# Binder Changes on the C2 Domain of Phospholipase C Epsilon-1

## Target and site

The target is the C2 domain of 1-phosphatidylinositol 4,5-bisphosphate phosphodiesterase epsilon-1 from *Caenorhabditis elegans*. C2 domains are compact beta-sandwich modules, many of which act at membranes.

Target sequence: LLYNKFLPLSKDIAGHSALLLNLTIISGQHVYPNTHYASLYVEIEVIGIHNDCVREKSKVVQRNSVNPIWNHTTQLRIACVDLAFLRIAVCDSGQNGRVVAHRVVPVKCIRPGFRHLPLRTPTNLPI

The site is built mostly from target strands. It combines a hydrophobic surface (Leu21, Leu23, Ile25, Leu83, Phe85, Val104) with charged residues (Glu43, Glu45, Arg55, Arg87, Arg103, Arg120).

The binder is a 63-residue minibinder.

Starting binder sequence: EIYRAFRSANGIVVYLYPNGSYVVKDLNDPDDPIFEFDADGDIIDPPSFDDDGADIFLKIKIN

Computed backbone of the complex, before any changes:
Amino acid sequence: LLYNKFLPLSKDIAGHSALLLNLTIISGQHVYPNTHYASLYVEIEVIGIHNDCVREKSKVVQRNSVNPIWNHTTQLRIACVDLAFLRIAVCDSGQNGRVVAHRVVPVKCIRPGFRHLPLRTPTNLPI
Amino acid sequence: EIYRAFRSANGIVVYLYPNGSYVVKDLNDPDDPIFEFDADGDIIDPPSFDDDGADIFLKIKIN
Repeated sequence: LLYNKFLPLSKDIAGHSALLLNLTIISGQHVYPNTHYASLYVEIEVIGIHNDCVREKSKVVQRNSVNPIWNHTTQLRIACVDLAFLRIAVCDSGQNGRVVAHRVVPVKCIRPGFRHLPLRTPTNLPI
Repeated sequence: EIYRAFRSANGIVVYLYPNGSYVVKDLNDPDDPIFEFDADGDIIDPPSFDDDGADIFLKIKIN
């Protein structure tokens, strides 16, 4: 993948690029494919330098673990894109926020448009 | 050889290497096997799992 070049030309900390990222978590597909009707929400997190670290949660979609729709929009301000990672996790509200699946990707690799983001389950995912 | 380490409040740590690859570790799961990702965010040498499970993914929009 190519480094993302849509950022405005600006100077930031130590010459790193800055980014204002508008992210919408639309829906999930096969998020918890079983007979249970889990109530799921999404957690969005930026991991990086201290100033860039944020956490945000979507609404809970009740009793739909097949194709939940969140339509959660957030604006993320990232001062040091080269050191920033975006973590998106699906969490089970009925199990105290237990992570069903998540993905951590470098912010600099993110491209505009509609994307399908594959998630990975934790090693010991089963409840 | 680790260039930087970044920690989330949830106990997730990202270890960033000089070549841009990284490792994601959950400090709450000490038995978690370590997976390495390349600089583009793709997993390196993924475990040999059967592929009978459906892929889990989100549909997102980025501006």

In the starting model, binder residues 56 to 63 form an edge strand whose backbone hydrogen-bonds alternately with two target segments, Asn22 to Gln29 and Gly113 to Leu119. Binder Phe6, Ile12, Val14 and Tyr22 cover the hydrophobic surface around Ile47, Leu83 and Phe85, while Ser8 and Asn10 face the charged residues.

All structures and binding outcomes here are computed, and none has been tested by experiment. Each mutant is compared with the reference, the best design so far.

## R4M/L58Y

As far as binding the target goes, R4M/L58Y is predicted to be neutral, and the reference stays as it is. Arg4, on the first strand, only grazes Ile49 and Leu83; Met4 rests firmly on Leu83. On the edge strand, Leu58 leaves Trp70, Val90 and Leu119, and Tyr58 instead covers Leu23, Ile25, Arg115, His116 and Leu117. Its backbone partner moves from Leu117 to Arg115. The new contacts probably offset those given up.

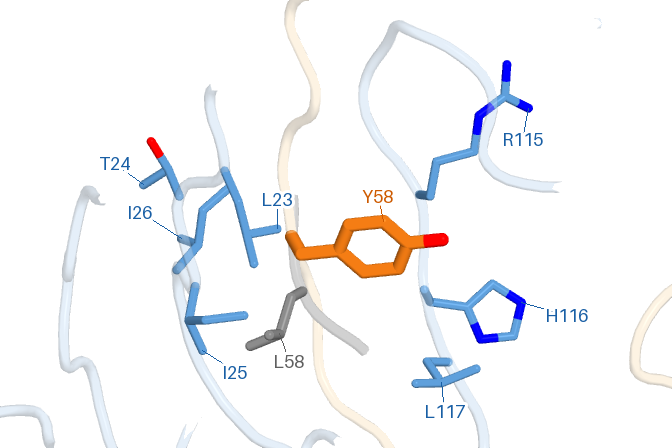
Close-up of L58Y with target residues Leu23, Ile25, Arg115, His116 and Leu117; the old side chain is gray, the new one orange and the target blue. In every panel, a dashed line is a polar contact in that particular model; some don't hold up in repeat predictions, and the text doesn't count them.

## D42P/I62M

Flagging D42P/I62M: probably much looser than the reference, which is kept. Asp42, in a loop, lies lightly against Arg103, and Pro42 has no steady contact. Near the end of the edge strand, Ile62 gives up Pro112 and its backbone hydrogen bond with Gly113. Met62 keeps Ile110 and reaches Leu19, Leu21 and Arg111. The lost backbone bond may contribute, but the pair does not show which change is responsible.

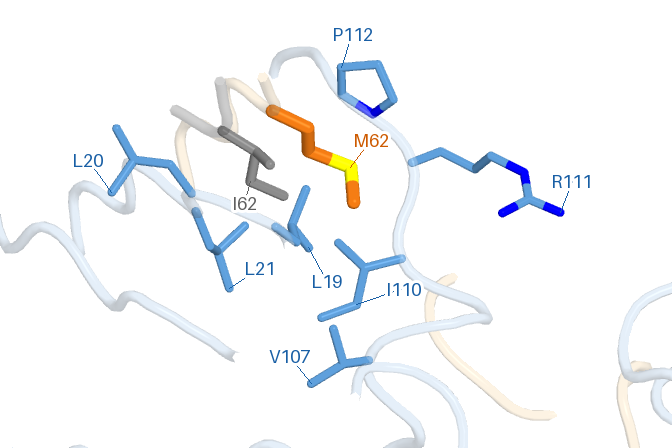
Close-up of I62M with target residues Leu19, Leu21, Ile110, Arg111 and Pro112.

## N10S/D55R

Binding by the N10S/D55R mutant is predicted to surpass that of the reference, and both changes are carried forward. Asn10, in a loop, hydrogen-bonds to Glu43 and Arg55. Ser10 bonds instead to Glu45, through both backbone and side chain, and to Arg87. Arg55, at the start of the edge strand, touches Gln29, His30 and Pro33 only lightly, much as Asp55 does. A small polar side chain probably suits the charged pair at position 10, although the contribution of Arg55 is not separated.

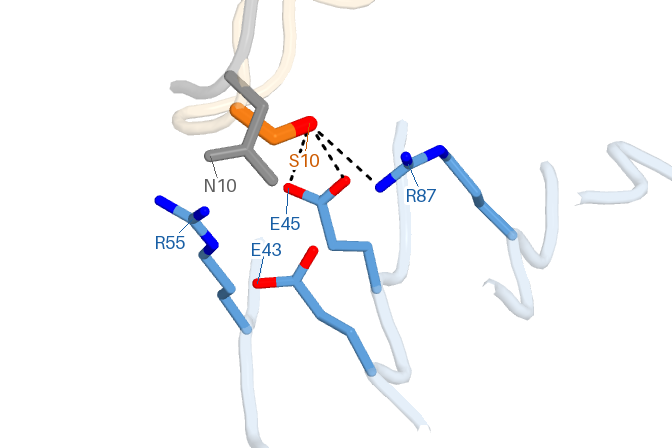
Close-up of N10S with target residues Glu43, Glu45, Arg55 and Arg87.

## D29Y

As far as binding the target goes, D29Y is predicted to be beneficial, and Tyr29 joins the reference. The residue sits in a loop at the margin of the interface. Asp29 lightly touches Thr123, whereas Tyr29 lightly touches Arg98. Contacts this slight do not explain the gain.

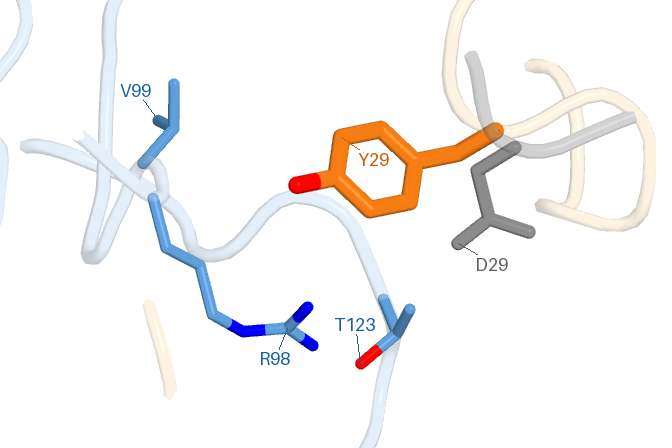
Close-up of D29Y with target residues Arg98, Val99 and Thr123.

## Y15W/L16F

Flagging Y15W/L16F: probably looser than the reference, which is unchanged. Position 15, on the second strand, has no steady target contact with either residue. Next to it, Leu16 lightly touches Leu83 and Phe85, while Phe16 presses on Leu83 alone. The pose shifts, and Ser10 loses its hydrogen bond to Arg87, Ile12 its contact with Arg87 and Val14 its contact with Ile47. The added aromatic bulk probably disturbs these neighbors, but the two changes cannot be told apart.

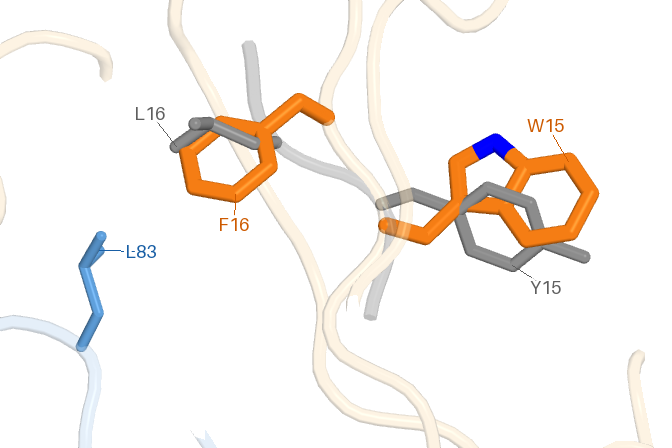
Close-up of L16F and Y15W with target residue Leu83.

## F57L

Binding by the F57L mutant is predicted to resemble that of the reference, so Phe57 stays. On the edge strand, both Phe57 and Leu57 contact Pro118 and share a backbone hydrogen bond with Gln29. Leucine is probably hydrophobic enough to replace the aromatic ring here.

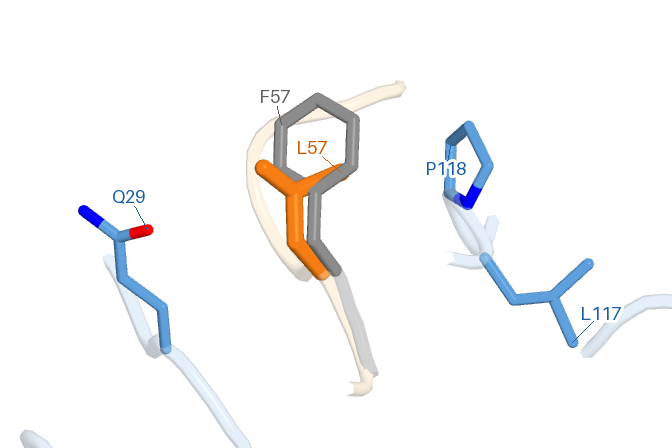
Close-up of F57L with target residues Gln29, Leu117 and Pro118.

## V24S

As far as binding the target goes, V24S is predicted to be detrimental, and Val24 is retained. The residue lies on the third strand against Val104, and Ser24 still touches it. Elsewhere, binder Lys59 exchanges Ile26 for His116, and Asp32 gains Pro122. A polar hydroxyl is probably a poorer match than a methyl-rich side chain for the hydrophobic Val104.

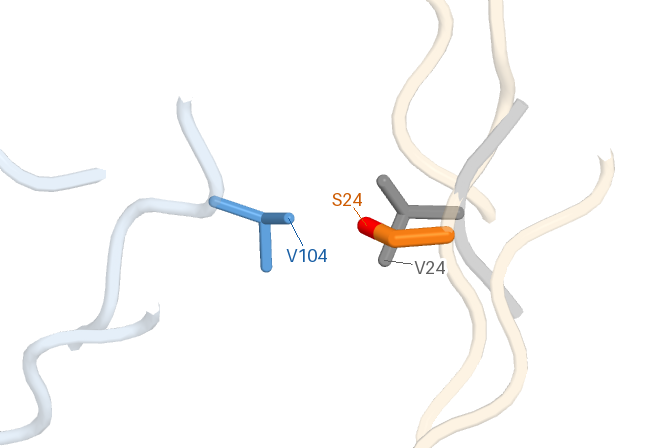
Close-up of V24S with target residue Val104.

## S10Q/I62M

Flagging S10Q/I62M: probably looser than the reference, which is not updated. Ser10 holds Glu45 and Arg87 by hydrogen bonds; Gln10 bonds to Arg55 instead and merely rests against Glu45. Met62 again trades Pro112 and the Gly113 backbone bond for Leu19, Leu21 and Arg111. The pose shifts, and Ala54 takes over the backbone bond with Leu119 from Ile56. The longer side chain at position 10 probably disrupts the compact polar contact, though Met62 may share the blame.

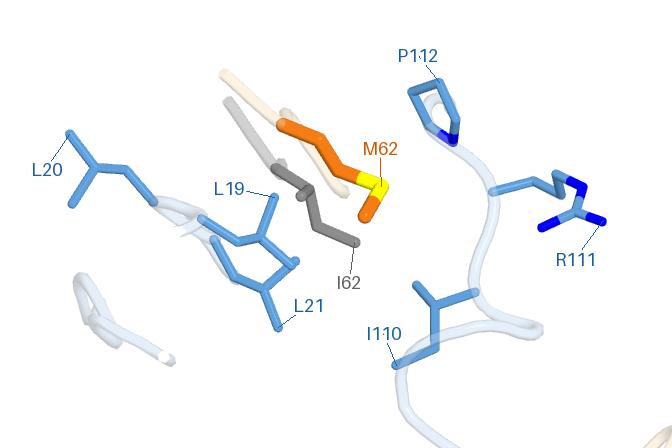
Close-up of I62M in the S10Q/I62M mutant with target residues Leu19, Leu21, Ile110, Arg111 and Pro112.

## L16A

Binding by the L16A mutant is predicted to trail that of the reference, and Leu16 is kept. Leu16 lightly touches Leu83 and Phe85; Ala16 reaches only Phe85. Phe6 also loses Ile49, and Lys59 exchanges Ile26 for His116. The smaller side chain probably leaves too little hydrophobic cover beside Leu83.

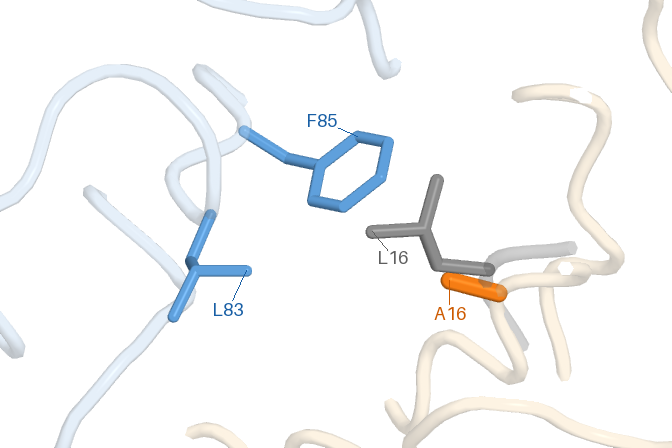
Close-up of L16A with target residues Leu83 and Phe85.

## G41E/F57V

As far as binding the target goes, G41E/F57V is predicted to be detrimental, and neither change is adopted. In its loop, Gly41 makes a backbone hydrogen bond to Arg103, whereas Glu41 has no steady contact. Val57 swaps its backbone partner Gln29 for Ile26 and Ser27, and its side chain moves from Pro118 to Ile26, Gln29 and His116. The pose shifts as well. Losing the Arg103 bond may weaken the interface, but the effects of the two changes remain mixed.

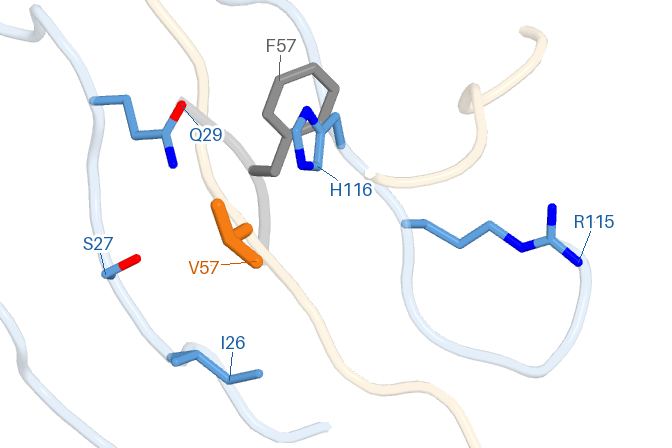
Close-up of F57V with target residues Ile26, Ser27, Gln29, Arg115 and His116.

## F6A/I56A

Flagging F6A/I56A: probably much looser than the reference, which remains in place. On the first strand, Phe6 covers Gly48, Ile49 and Leu83; Ala6 reaches only Ile47 and Gly48. On the edge strand, Ile56 covers His30, Ala101, Leu119 and Ile127; Ala56 retains Ile127 and the backbone bond with Leu119. Cutting back two hydrophobic side chains probably removes too much buried surface, though the share of each is unknown.

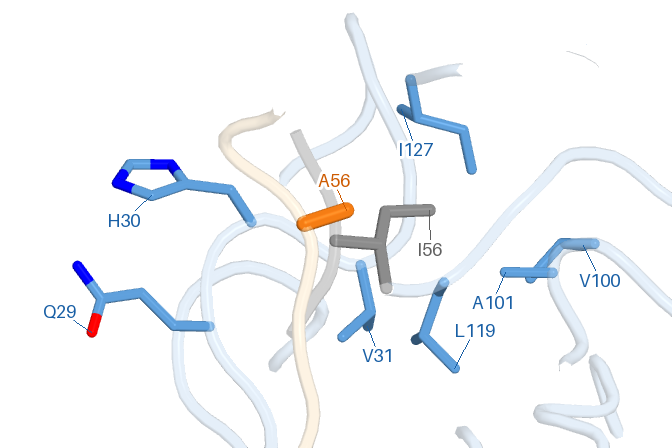
Close-up of I56A with target residues His30, Ala101, Leu119 and Ile127.

## Y3L/F6Y/F49H/R55S

Binding by the Y3L/F6Y/F49H/R55S mutant is predicted to resemble that of the reference, and none of the four changes is kept. Binder Tyr3 rests on the target's Ser10, while Leu3 only brushes the target's Leu9. Tyr6 gives up Ile49 but covers Ile47, Gly48, Leu83 and Phe85, and its side chain hydrogen-bonds to the backbone of Leu83. His49 loses a faint contact with Asn124. Ser55 bonds to Gln29 through backbone and side chain, where Arg55 makes only light contacts. The pose shifts, and the new polar bonds probably balance the losses.

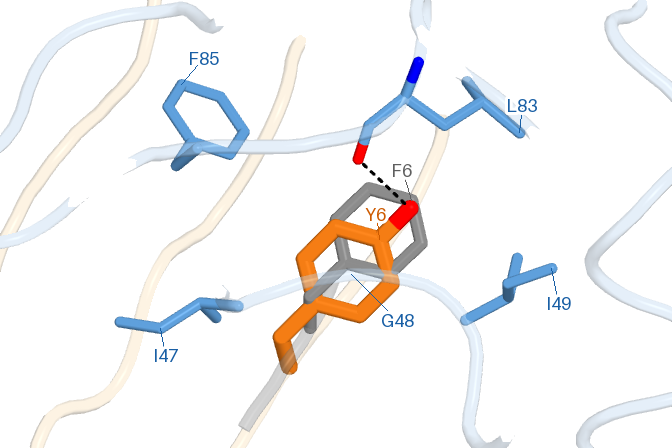
Close-up of F6Y with target residues Ile47, Gly48, Ile49, Leu83 and Phe85.

## F49L

As far as binding the target goes, F49L is predicted to be neutral, and Phe49 stays in the reference. This loop residue faintly touches Asn124, and Leu49 does not. The pose shifts: the backbone bond with Leu119 passes from Ile56 to Ala54, and that with Gln29 from Phe57 to Arg55. With so little contact at stake, the side chain at position 49 probably matters little.

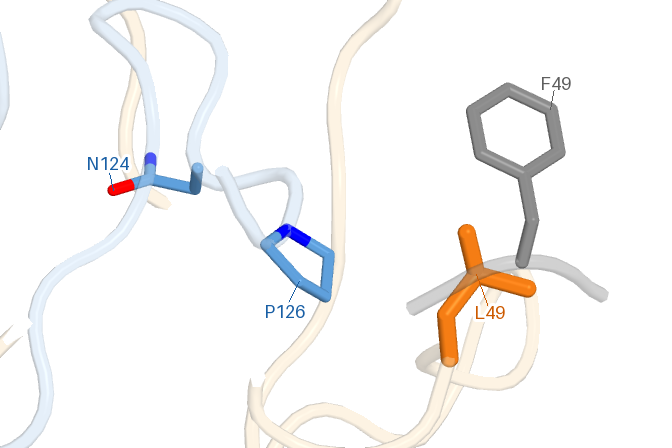
Close-up of F49L with target residues Asn124 and Pro126.

## R4E/V23L

Flagging R4E/V23L: probably much looser than the reference, which is carried on unchanged. Arg4 lightly touches the target's Lys11 and Leu83, and Glu4 has no steady contact. Position 23, on the third strand, has none before or after. Ile56 also loses His30. These small differences do not account for so large a predicted loss.

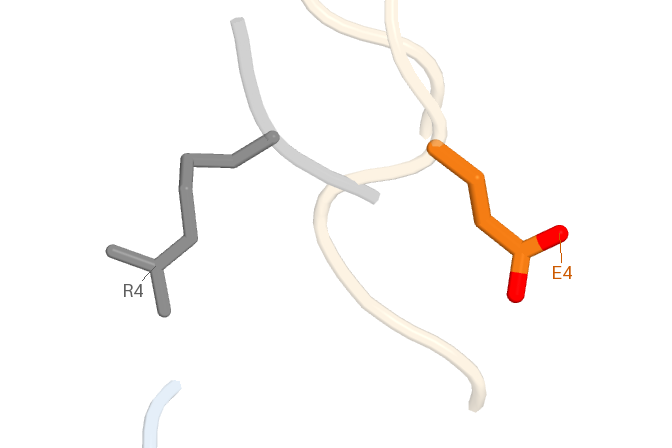
Close-up of R4E, with no target residue close enough to be drawn.

## F35M/D52S/G53D/I56V

Binding by the F35M/D52S/G53D/I56V mutant is predicted to surpass that of the reference, and all four changes are carried forward. On the fourth strand, Phe35 grazes Asn124, while Met35 rests on Arg120. In the loop before the edge strand, Ser52 loses a faint contact with Asn124 and Asp53 gains one with Gln29. Val56 keeps Leu119 but leaves His30, Ala101 and Ile127, and its backbone partner becomes Leu117. The pose shifts, with Ala54 now paired to Leu119 and Arg55 to Gln29. F49L produces the same two pairings without a gain, so they probably do not explain this one alone.

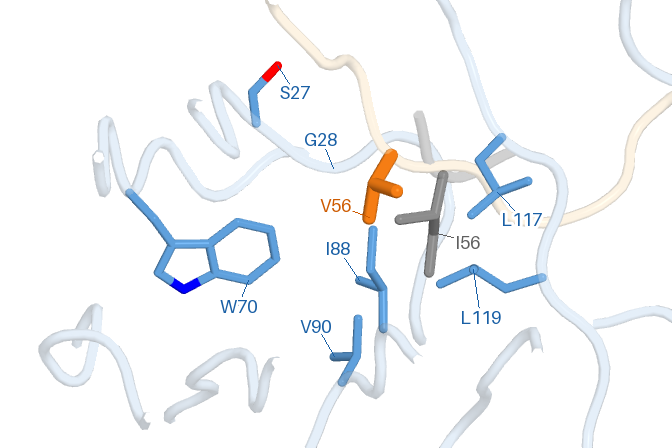
Close-up of I56V with target residues Trp70, Ile88, Val90, Leu117 and Leu119.

## S10G/D53E

As far as binding the target goes, S10G/D53E is predicted to be detrimental, and the reference is kept. Ser10 hydrogen-bonds to Glu45 and Arg87; Gly10 loses these bonds and only brushes Arg55. Glu53 loses the faint contact that Asp53 has with Gln29. Binder Asp51 gains salt bridges with Arg103 and Arg120, but Met35 leaves Arg120. Without a side chain at position 10, the polar anchor is probably lost, although D53E may also contribute.

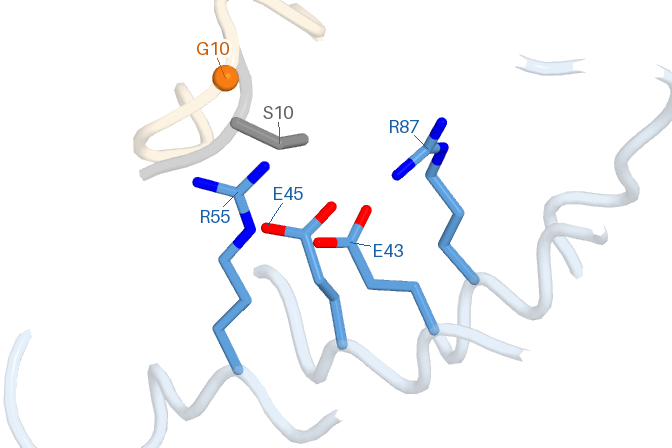
Close-up of S10G with target residues Glu43, Glu45, Arg55 and Arg87.

## Overall best design

The best design overall is the F35M/D52S/G53D/I56V mutant, which also carries N10S, D55R and D29Y. It is predicted to bind far better than the starting design.

Best binder sequence: EIYRAFRSASGIVVYLYPNGSYVVKDLNYPDDPIMEFDADGDIIDPPSFDDSDARVFLKIKIN

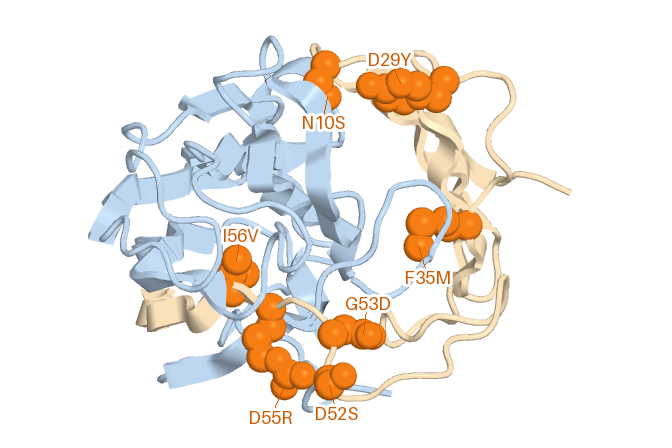
The whole complex, with the target pale blue, the binder pale orange and the side chains that differ from the start shown as orange spheres.

## What this target wants from a binder

The predictions favor an edge strand, binder residues 54 to 63, that bonds through its backbone to both target segments. Within it, position 56 suits a branched hydrophobic residue: isoleucine and valine both appear in strong designs, while alanine appears in a much weaker pair. Position 57 accepts phenylalanine or leucine equally. Isoleucine looks safer than methionine at position 62, since both mutants with Met62 lose, each alongside another change.

Position 10 favors serine, small and polar, facing Glu45 and Arg87. Asparagine, glutamine and glycine all accompany weaker predictions, though never as the only difference. Around Leu83 and Phe85, position 6 favors a large aromatic residue, and position 16 favors leucine over alanine. Position 24 favors valine over serine against Val104. Tyrosine is preferred to aspartate at position 29, for reasons the contacts do not reveal.

The predictions advise against shrinking the hydrophobic residues at the interface or placing a polar one against Val104. They also urge caution with glutamate at positions 4 and 41 and proline at position 42, each seen only in a losing pair.